Mutating a minibinder against a Rhizobium GFA family protein

We start with a 64-residue helical minibinder that lays its second helix across the target, a GFA family protein from Rhizobium.

Target: MEGVDEDRGSCRCGQVTLKVKSRPLMTMACHCKGCQRMTASAYSLSALFPDDCVEITGLVPVIGGMHGELRHHFCPQCLSWIFTRAEMMGPLINIRATMLDSTAELAPFIETCVAEKLPWVTVPARHSYAQFPLMEDFPKLMGEFAETCA

Starting binder: QKEMTLEEMREEMKKRLKRLKELRRKIRNGEEVSEEELRQVRIDRIALLFVASNAAEFDDIFAQ

The predicted pose of the binder on its target:
Amino acid sequence: MEGVDEDRGSCRCGQVTLKVKSRPLMTMACHCKGCQRMTASAYSLSALFPDDCVEITGLVPVIGGMHGELRHHFCPQCLSWIFTRAEMMGPLINIRATMLDSTAELAPFIETCVAEKLPWVTVPARHSYAQFPLMEDFPKLMGEFAETCA
Amino acid sequence: QKEMTLEEMREEMKKRLKRLKELRRKIRNGEEVSEEELRQVRIDRIALLFVASNAAEFDDIFAQ
């Protein structure tokens, strides 16, 4: 019984805080140029959770980055990119893993867009894709991830 | 590992987004929805969010 999967986190300035009550459903590194620009870093690291397992408190995040159905949320004070939701995607939330206190335990399980990866970057992903996995393979990948976390 | 190109992923995302919109219309209209349709849409939602985490390449799909 590792009964408490509670984790906490915050944006850079601490004004938006997170409480997470489950293990992630998946962890991912994306190397595409869009993610490099949005993070001002070598890649985007994210962890996917059920929405009802995540509490967000403090200042109300603002929507930015890009647009349409995807809602990328930022701290209104420090502009940290914190999470992404999409209403049509149902009850899921994708959190920028470095906003969580447990980031050291959130190594990416898959990595995508490796064709655009900076040549000096290496991540310990179990599955690497030059572009993207087949969409029908996502349930299998999630199952594999869950087994490594159990 | 089998992979998809960016162009193939865009087409798959469009197909799955269309399926999600159709399911929402069925529910709104009180039409019957099979268990298989619900399972497929749940899978679609997860896949779309994972891919859409690279929002810049795919935002135009969601603007429609």

That helix meets a largely hydrophobic surface including target Met28, Met89, Leu92 and Phe138, while the binder's N-terminal tail follows the target from Tyr129 to Leu134. All structures and outcomes here come from computation, not experiment. Throughout, the mutated residues are the binder's, and the residues they touch are the target's.

1. We begin with Met13Phe and Phe62Ile. Met13 touches target Met135, and Phe62 touches Glu69, Leu70 and Met89. With both applied, predicted binding is maintained, so we keep the starting design. Phe13 reaches Met89 just as Ile62 gives it up, perhaps an even trade.

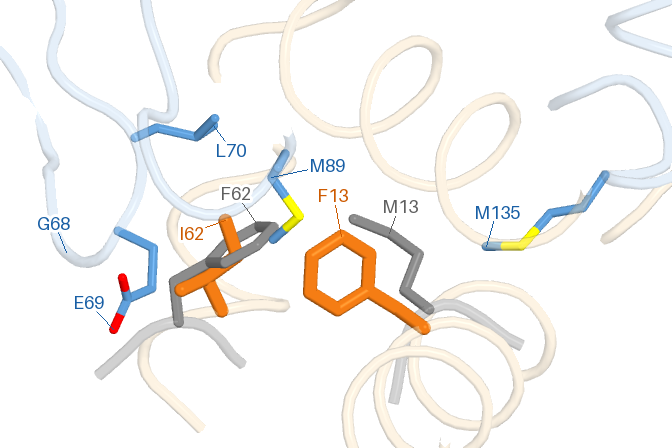
Phe62Ile and Met13Phe near Glu69, Leu70, Met89 and Met135, with old side chains gray, new ones orange and target residues blue. The close-ups each come from a single predicted structure, whose polar contacts are dashed; the text goes by what most predictions agree on, which may be fewer bonds.

2. Next come Leu49Met and Ala55Met. Leu49 rests against target Leu48, Met89 and Leu92; Ala55 has no lasting partner. Predicted affinity stands level with that of the running best. Met49 extends to Thr84, Arg85 and Ile93, and Met55 to Cys30, Cys32, Cys113 and Phe132, so extra contact alone seems insufficient.

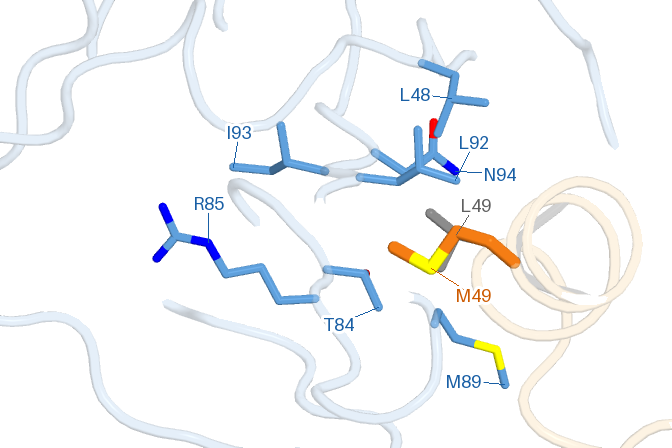
Leu49Met among target Leu48, Thr84, Arg85, Met89 and Leu92.

3. Ala47Leu changes a residue facing Met135 and Phe138, and Leu49Phe revisits the site by target Leu48, Met89 and Leu92. The pair improves modelled binding and becomes the running best. Leu47 keeps the same partners, while Phe49 adds Thr84, Arg85, Ala86, Ile93 and Asn94. A rigid ring plausibly fills this pocket well, though either mutation could be responsible.

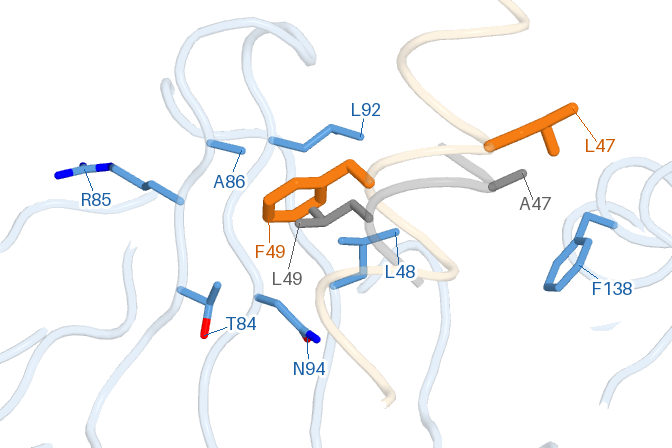
Leu49Phe and Ala47Leu with target Leu48, Thr84, Leu92 and Phe138.

4. Lys21Val shortens a first-helix residue that leans on Met88. It is likely neutral for binding, relative to the running best. Valine finds no regular partner, suggesting that the lysine contact contributes little.

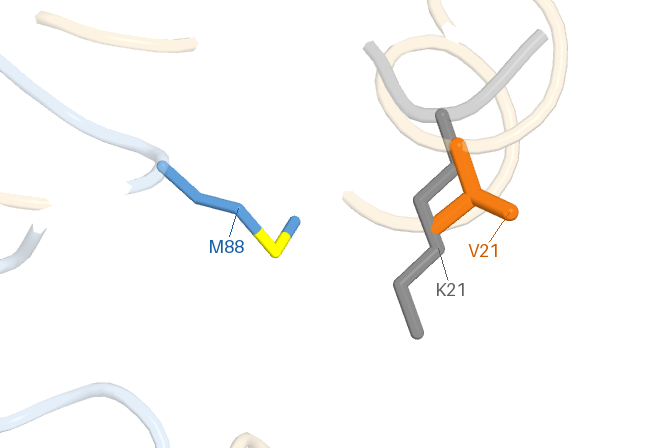
Lys21Val beside target Met88.

5. Asn54His alters the end of the second helix, where asparagine touches Met28 and hydrogen-bonds to Thr112. On a quick look at the prediction, it seems to help binding, and we carry it forward. Histidine keeps both interactions and adds Ala29 and Cys30, probably because its ring offers more surface while remaining polar.

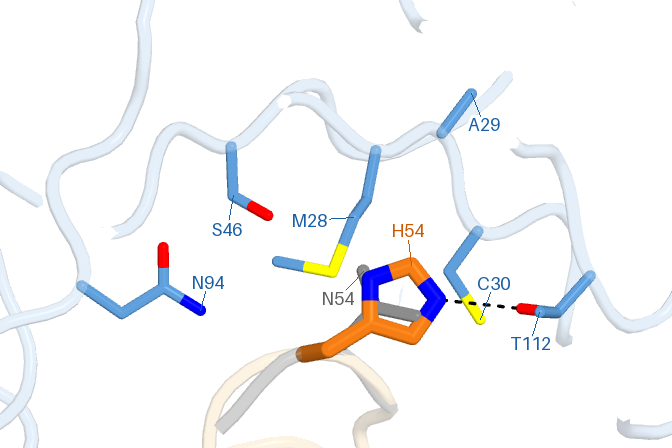
Asn54His near target Met28, Ala29, Cys30 and Thr112.

6. Now we try Arg45Leu with Phe49Leu. Arg45 touches Met89 and hydrogen-bonds to the Met88 backbone; Phe49 fills the pocket around Thr84 and Leu92. With these applied, binding is predicted to fall. Leu45 reaches Pro91 but cannot make the hydrogen bond, and Leu49 meets only Leu70, Arg85 and Leu92. Either loss could explain the drop.

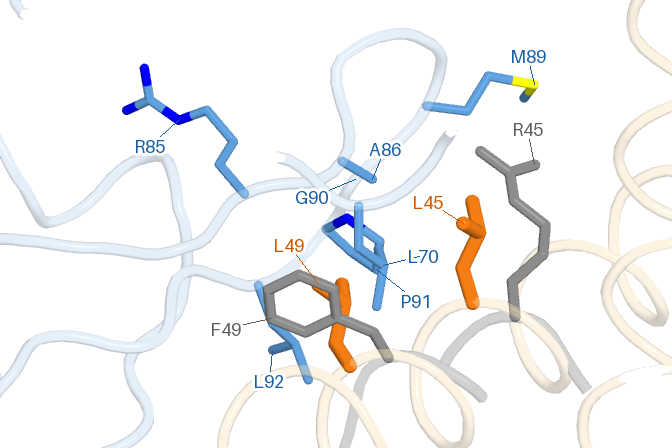
Phe49Leu and Arg45Leu near target Leu70, Arg85, Met89, Pro91 and Leu92.

7. Phe49Lys changes that pocket residue alone, between Thr84, Met89, Leu92 and Ile93. Predicted affinity stands far below that of the running best. The mutant cannot be placed reliably on the target; burying a charge among mostly nonpolar neighbors is the likely problem.

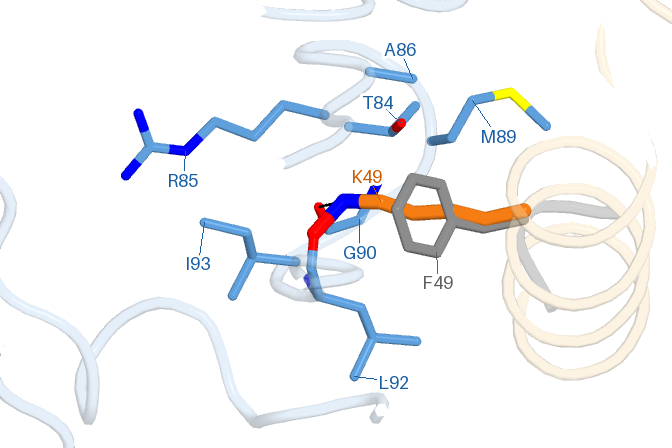
Phe49Lys with target Thr84, Met89, Leu92 and Ile93.

8. In this mutant we have Lys2Glu and Ala55Thr. Lys2 only grazes Tyr129, Pro133 and Leu134, and Ala55 now touches Phe132. The pair has no clear effect on computed binding. Glu2 stays peripheral, and Thr55 adds Cys30, apparently to little advantage.

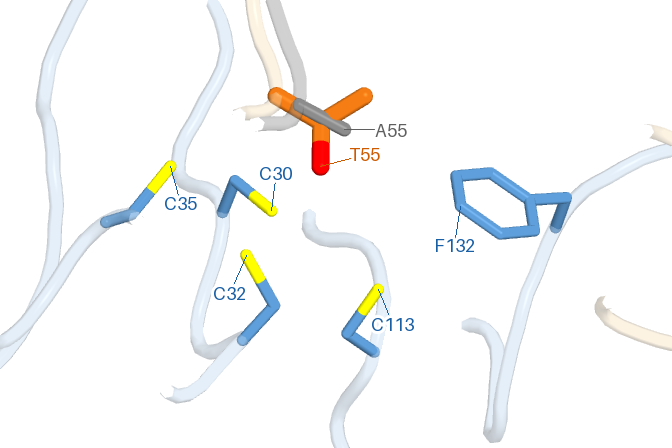
Ala55Thr near target Cys30, Cys32, Cys113 and Phe132.

9. Leu47Thr changes the residue lying against Met135, Phe138 and Pro139. The prediction is that it is detrimental, relative to the running best. Threonine keeps the same neighbors, so their identity doesn't explain this; a smaller, polar side chain may simply cover this greasy patch less well.

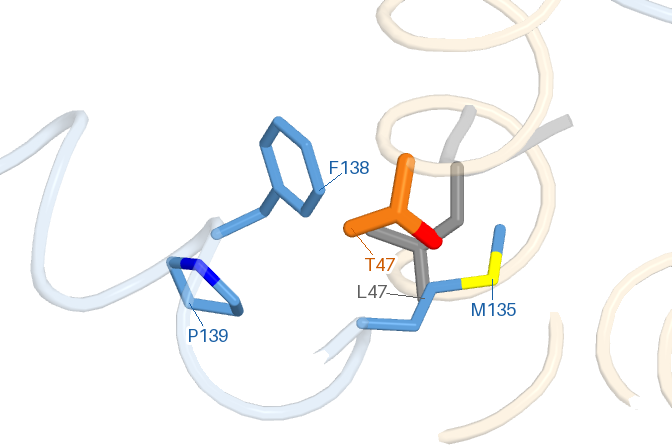
Leu47Thr against target Met135, Phe138 and Pro139.

10. We turn to Leu6Arg and Ala55Ser. Both old side chains touch Phe132, and the Leu6 backbone hydrogen-bonds to Gln131. At first glance the pair seems to help modelled binding, and it becomes the running best. Arg6 keeps the hydrogen bond but leaves Phe132, while Ser55 stays against it. These contacts offer no obvious reason for the gain.

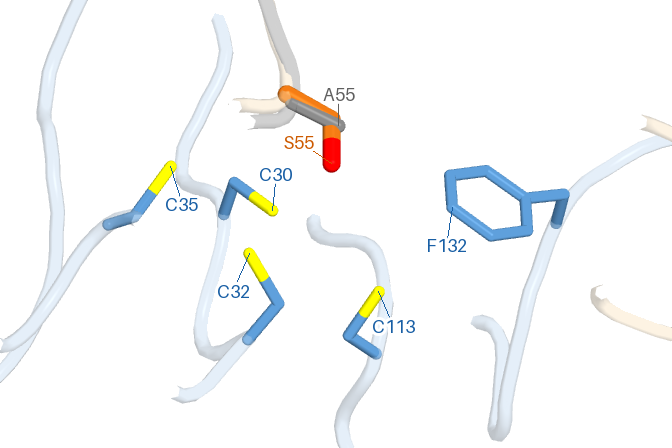
Ala55Ser near target Cys30, Cys32, Cys113 and Phe132.

11. Next are Met4Asp and Ser55Lys. Met4 lies against Leu134 and Met135 and pairs its backbone with Phe132, which Ser55 also touches. With both applied, expected binding is sharply reduced. No trustworthy arrangement of the complex emerges. Each mutation puts a charge beside hydrophobic residues, and either might be at fault.

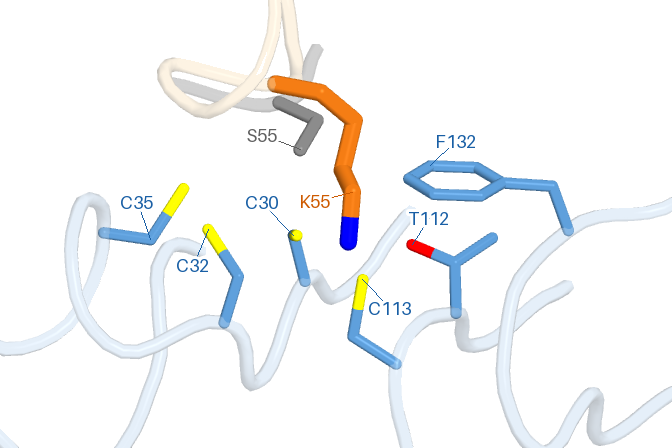
Ser55Lys, laid onto the earlier design's pose, near target Cys30, Cys32, Cys113 and Phe132.

12. Glu3Leu replaces a tail residue that touches Tyr129 and Ala130 and hydrogen-bonds to the backbone of Ala130 and Gln131. Predicted affinity stands below that of the running best. Leucine retains only Tyr129, and losing those hydrogen bonds probably loosens the tail.

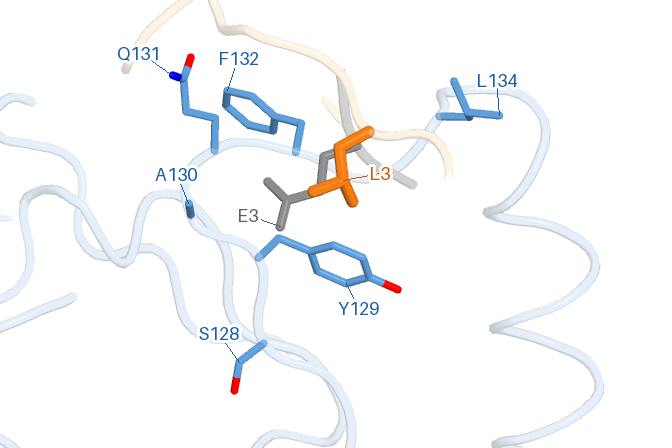
Glu3Leu beside target Tyr129, Ala130 and Gln131.

13. Here Phe50Leu accompanies Glu57Arg. Phe50 nestles among target Met26, Met28, Leu48, Phe138 and Met142; Glu57 sits near the like-charged Glu116. The pair weakens modelled binding. Arg57 touches Cys32 and forms a salt bridge with Glu116, but Leu50 loses Met26. An underfilled hydrophobic site may outweigh the better charge pairing, though neither mutation is tested alone.

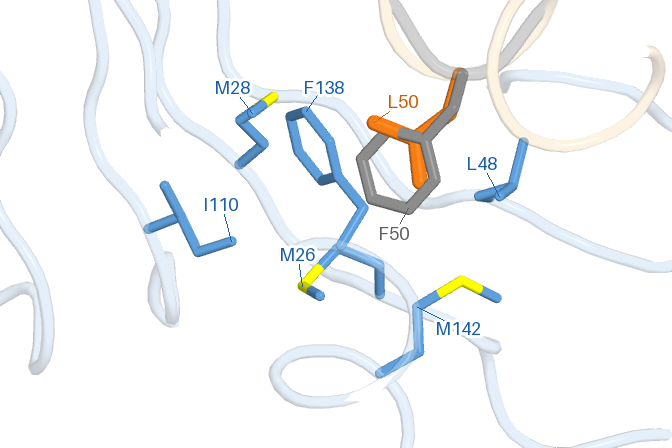
Phe50Leu among target Met26, Met28, Leu48, Phe138 and Met142.

14. Now consider Leu17Phe and Ala56Val. Leu17 has no persistent contact, and Ala56 touches Gly34 and Cys35. Relative to the running best, the pair is predicted to be beneficial, and we keep both. Phe17 reaches Glu69 and Met88, and Val56 adds Trp81. Each plausibly fills spare room with nonpolar surface, and we cannot divide the credit.

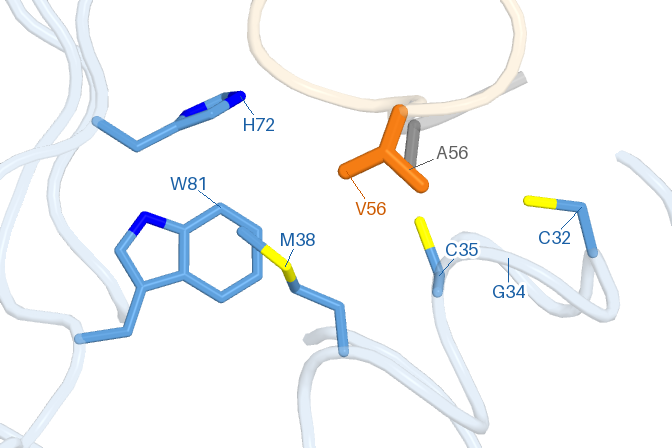
Ala56Val near target Gly34, Cys35 and Trp81.

15. Ala52Gly and Glu57Met change residues touching Leu70 and Cys32, respectively. A quick reading of the prediction suggests they are binding-neutral. Gly52 all but loses Leu70, while Met57 adds Phe132, so the effects either cancel or are both small.

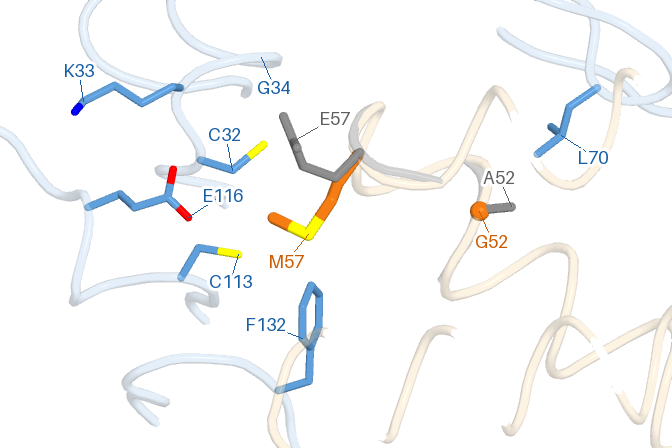
Glu57Met and Ala52Gly near target Cys32, Leu70, Glu116 and Phe132.

16. Ala52Gly on its own removes the methyl group facing Leu70. With it applied, computed binding is again maintained. Glycine only brushes Leu70, so that contact seems dispensable, and Glu57Met probably had little to offset.

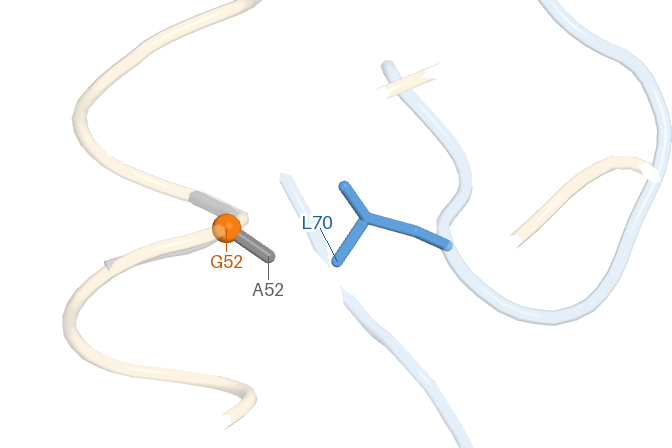
Ala52Gly beside target Leu70.

17. Lys2Glu, this time alone, reverses the charge of a residue that just skims Leu134. Predicted affinity stands level with that of the running best. Glu2 makes only glancing contact with Tyr129 and Leu134, presumably too little for its charge to matter.

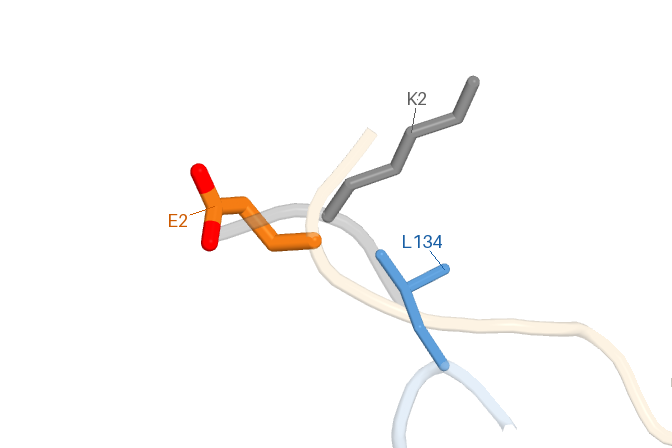
Lys2Glu beside target Leu134.

18. We pair Ser55Met with Val56Ser. Ser55 touches Phe132, and Val56 touches Gly34, Cys35 and Trp81. Together they greatly weaken modelled binding. Met55 adds Cys32, while Ser56 abandons all the valine's partners for Met66. An earlier mutant tolerated Met55, so suspicion falls on Ser56, although the two may interact in this loop.

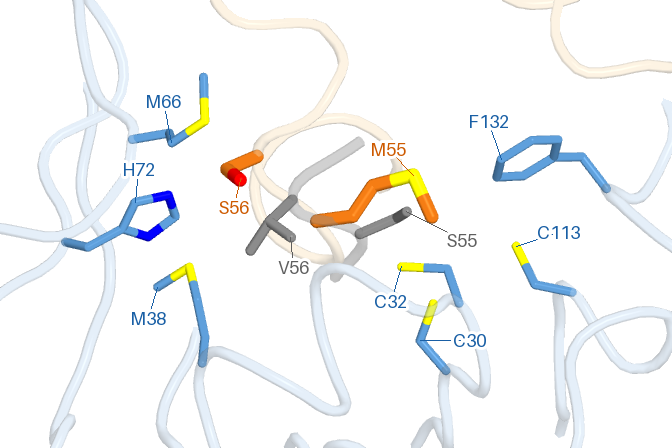
Val56Ser and Ser55Met near target Cys32, Met38, Met66 and Phe132.

19. Glu3Met comes with Asp59Met. Glu3 touches Tyr129 and hydrogen-bonds to the Ala130 and Gln131 backbone; Asp59 touches Met66 and hydrogen-bonds to His72. The pair is likely detrimental to binding, by prediction, relative to the running best. Met3 still touches Ala130 and Gln131, and Met59 adds Met38 and Gly65, but the hydrogen bonds vanish at both sites. As with Glu3Leu, nonpolar contact seems a poor substitute.

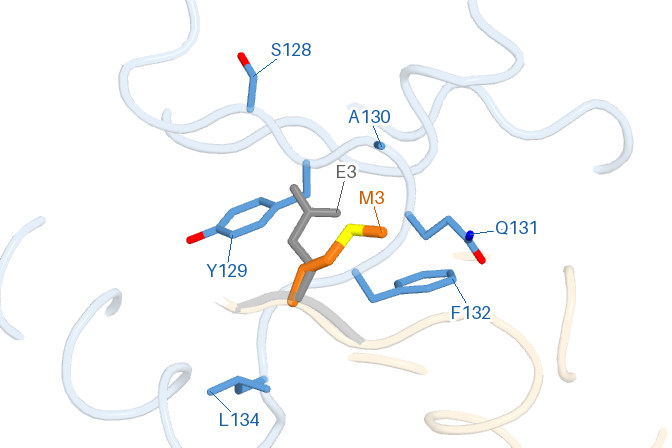
Glu3Met beside target Tyr129, Ala130 and Gln131.

The best design overall is therefore mutant 14, carrying Leu6Arg, Leu17Phe, Ala47Leu, Leu49Phe, Asn54His, Ala55Ser and Ala56Val. It is predicted to bind far better than the starting design, with a confidently modelled interface. In that model, binder Arg6 forms a salt bridge with target Glu116, a possible clue to its value.

Final binder: QKEMTREEMREEMKKRFKRLKELRRKIRNGEEVSEEELRQVRIDRILLFFVASHSVEFDDIFAQ

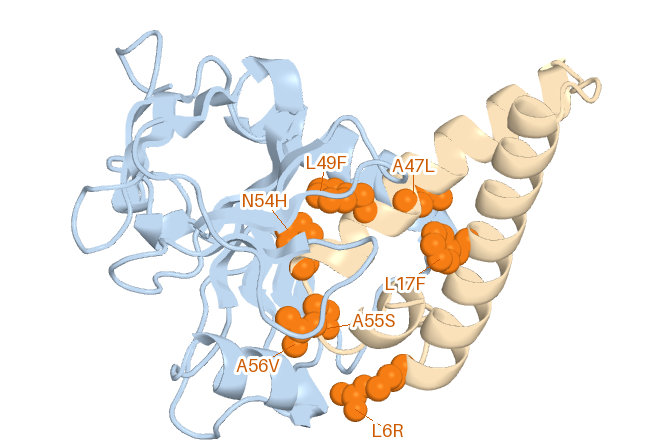
The final complex, with the target pale blue, the binder pale orange and side chains that differ from the start as orange spheres.

So what does this target want? The predictions favor a hydrophobic second helix on the binder: Phe49 in the pocket by target Thr84, Met89 and Leu92, Leu47 over target Met135 and Pro139, and probably Phe50 against target Met26 and Phe138. Just beyond, they favor His54 near target Met28 and nonpolar Val56 by target Trp81. Binder Arg6, Phe17 and Ser55 belong to favored mutants but are never isolated.

Around that core, the predictions favor keeping hydrogen bonds, most clearly from binder Glu3 and more tentatively from Arg45 and Asp59. Binder positions 2, 21 and 52 tolerate the changes tried. They argue against lysine at 49, threonine at 47 and nonpolar replacements at 3 and, on the evidence of paired mutations, against serine at 56 or charges at 4 and 55.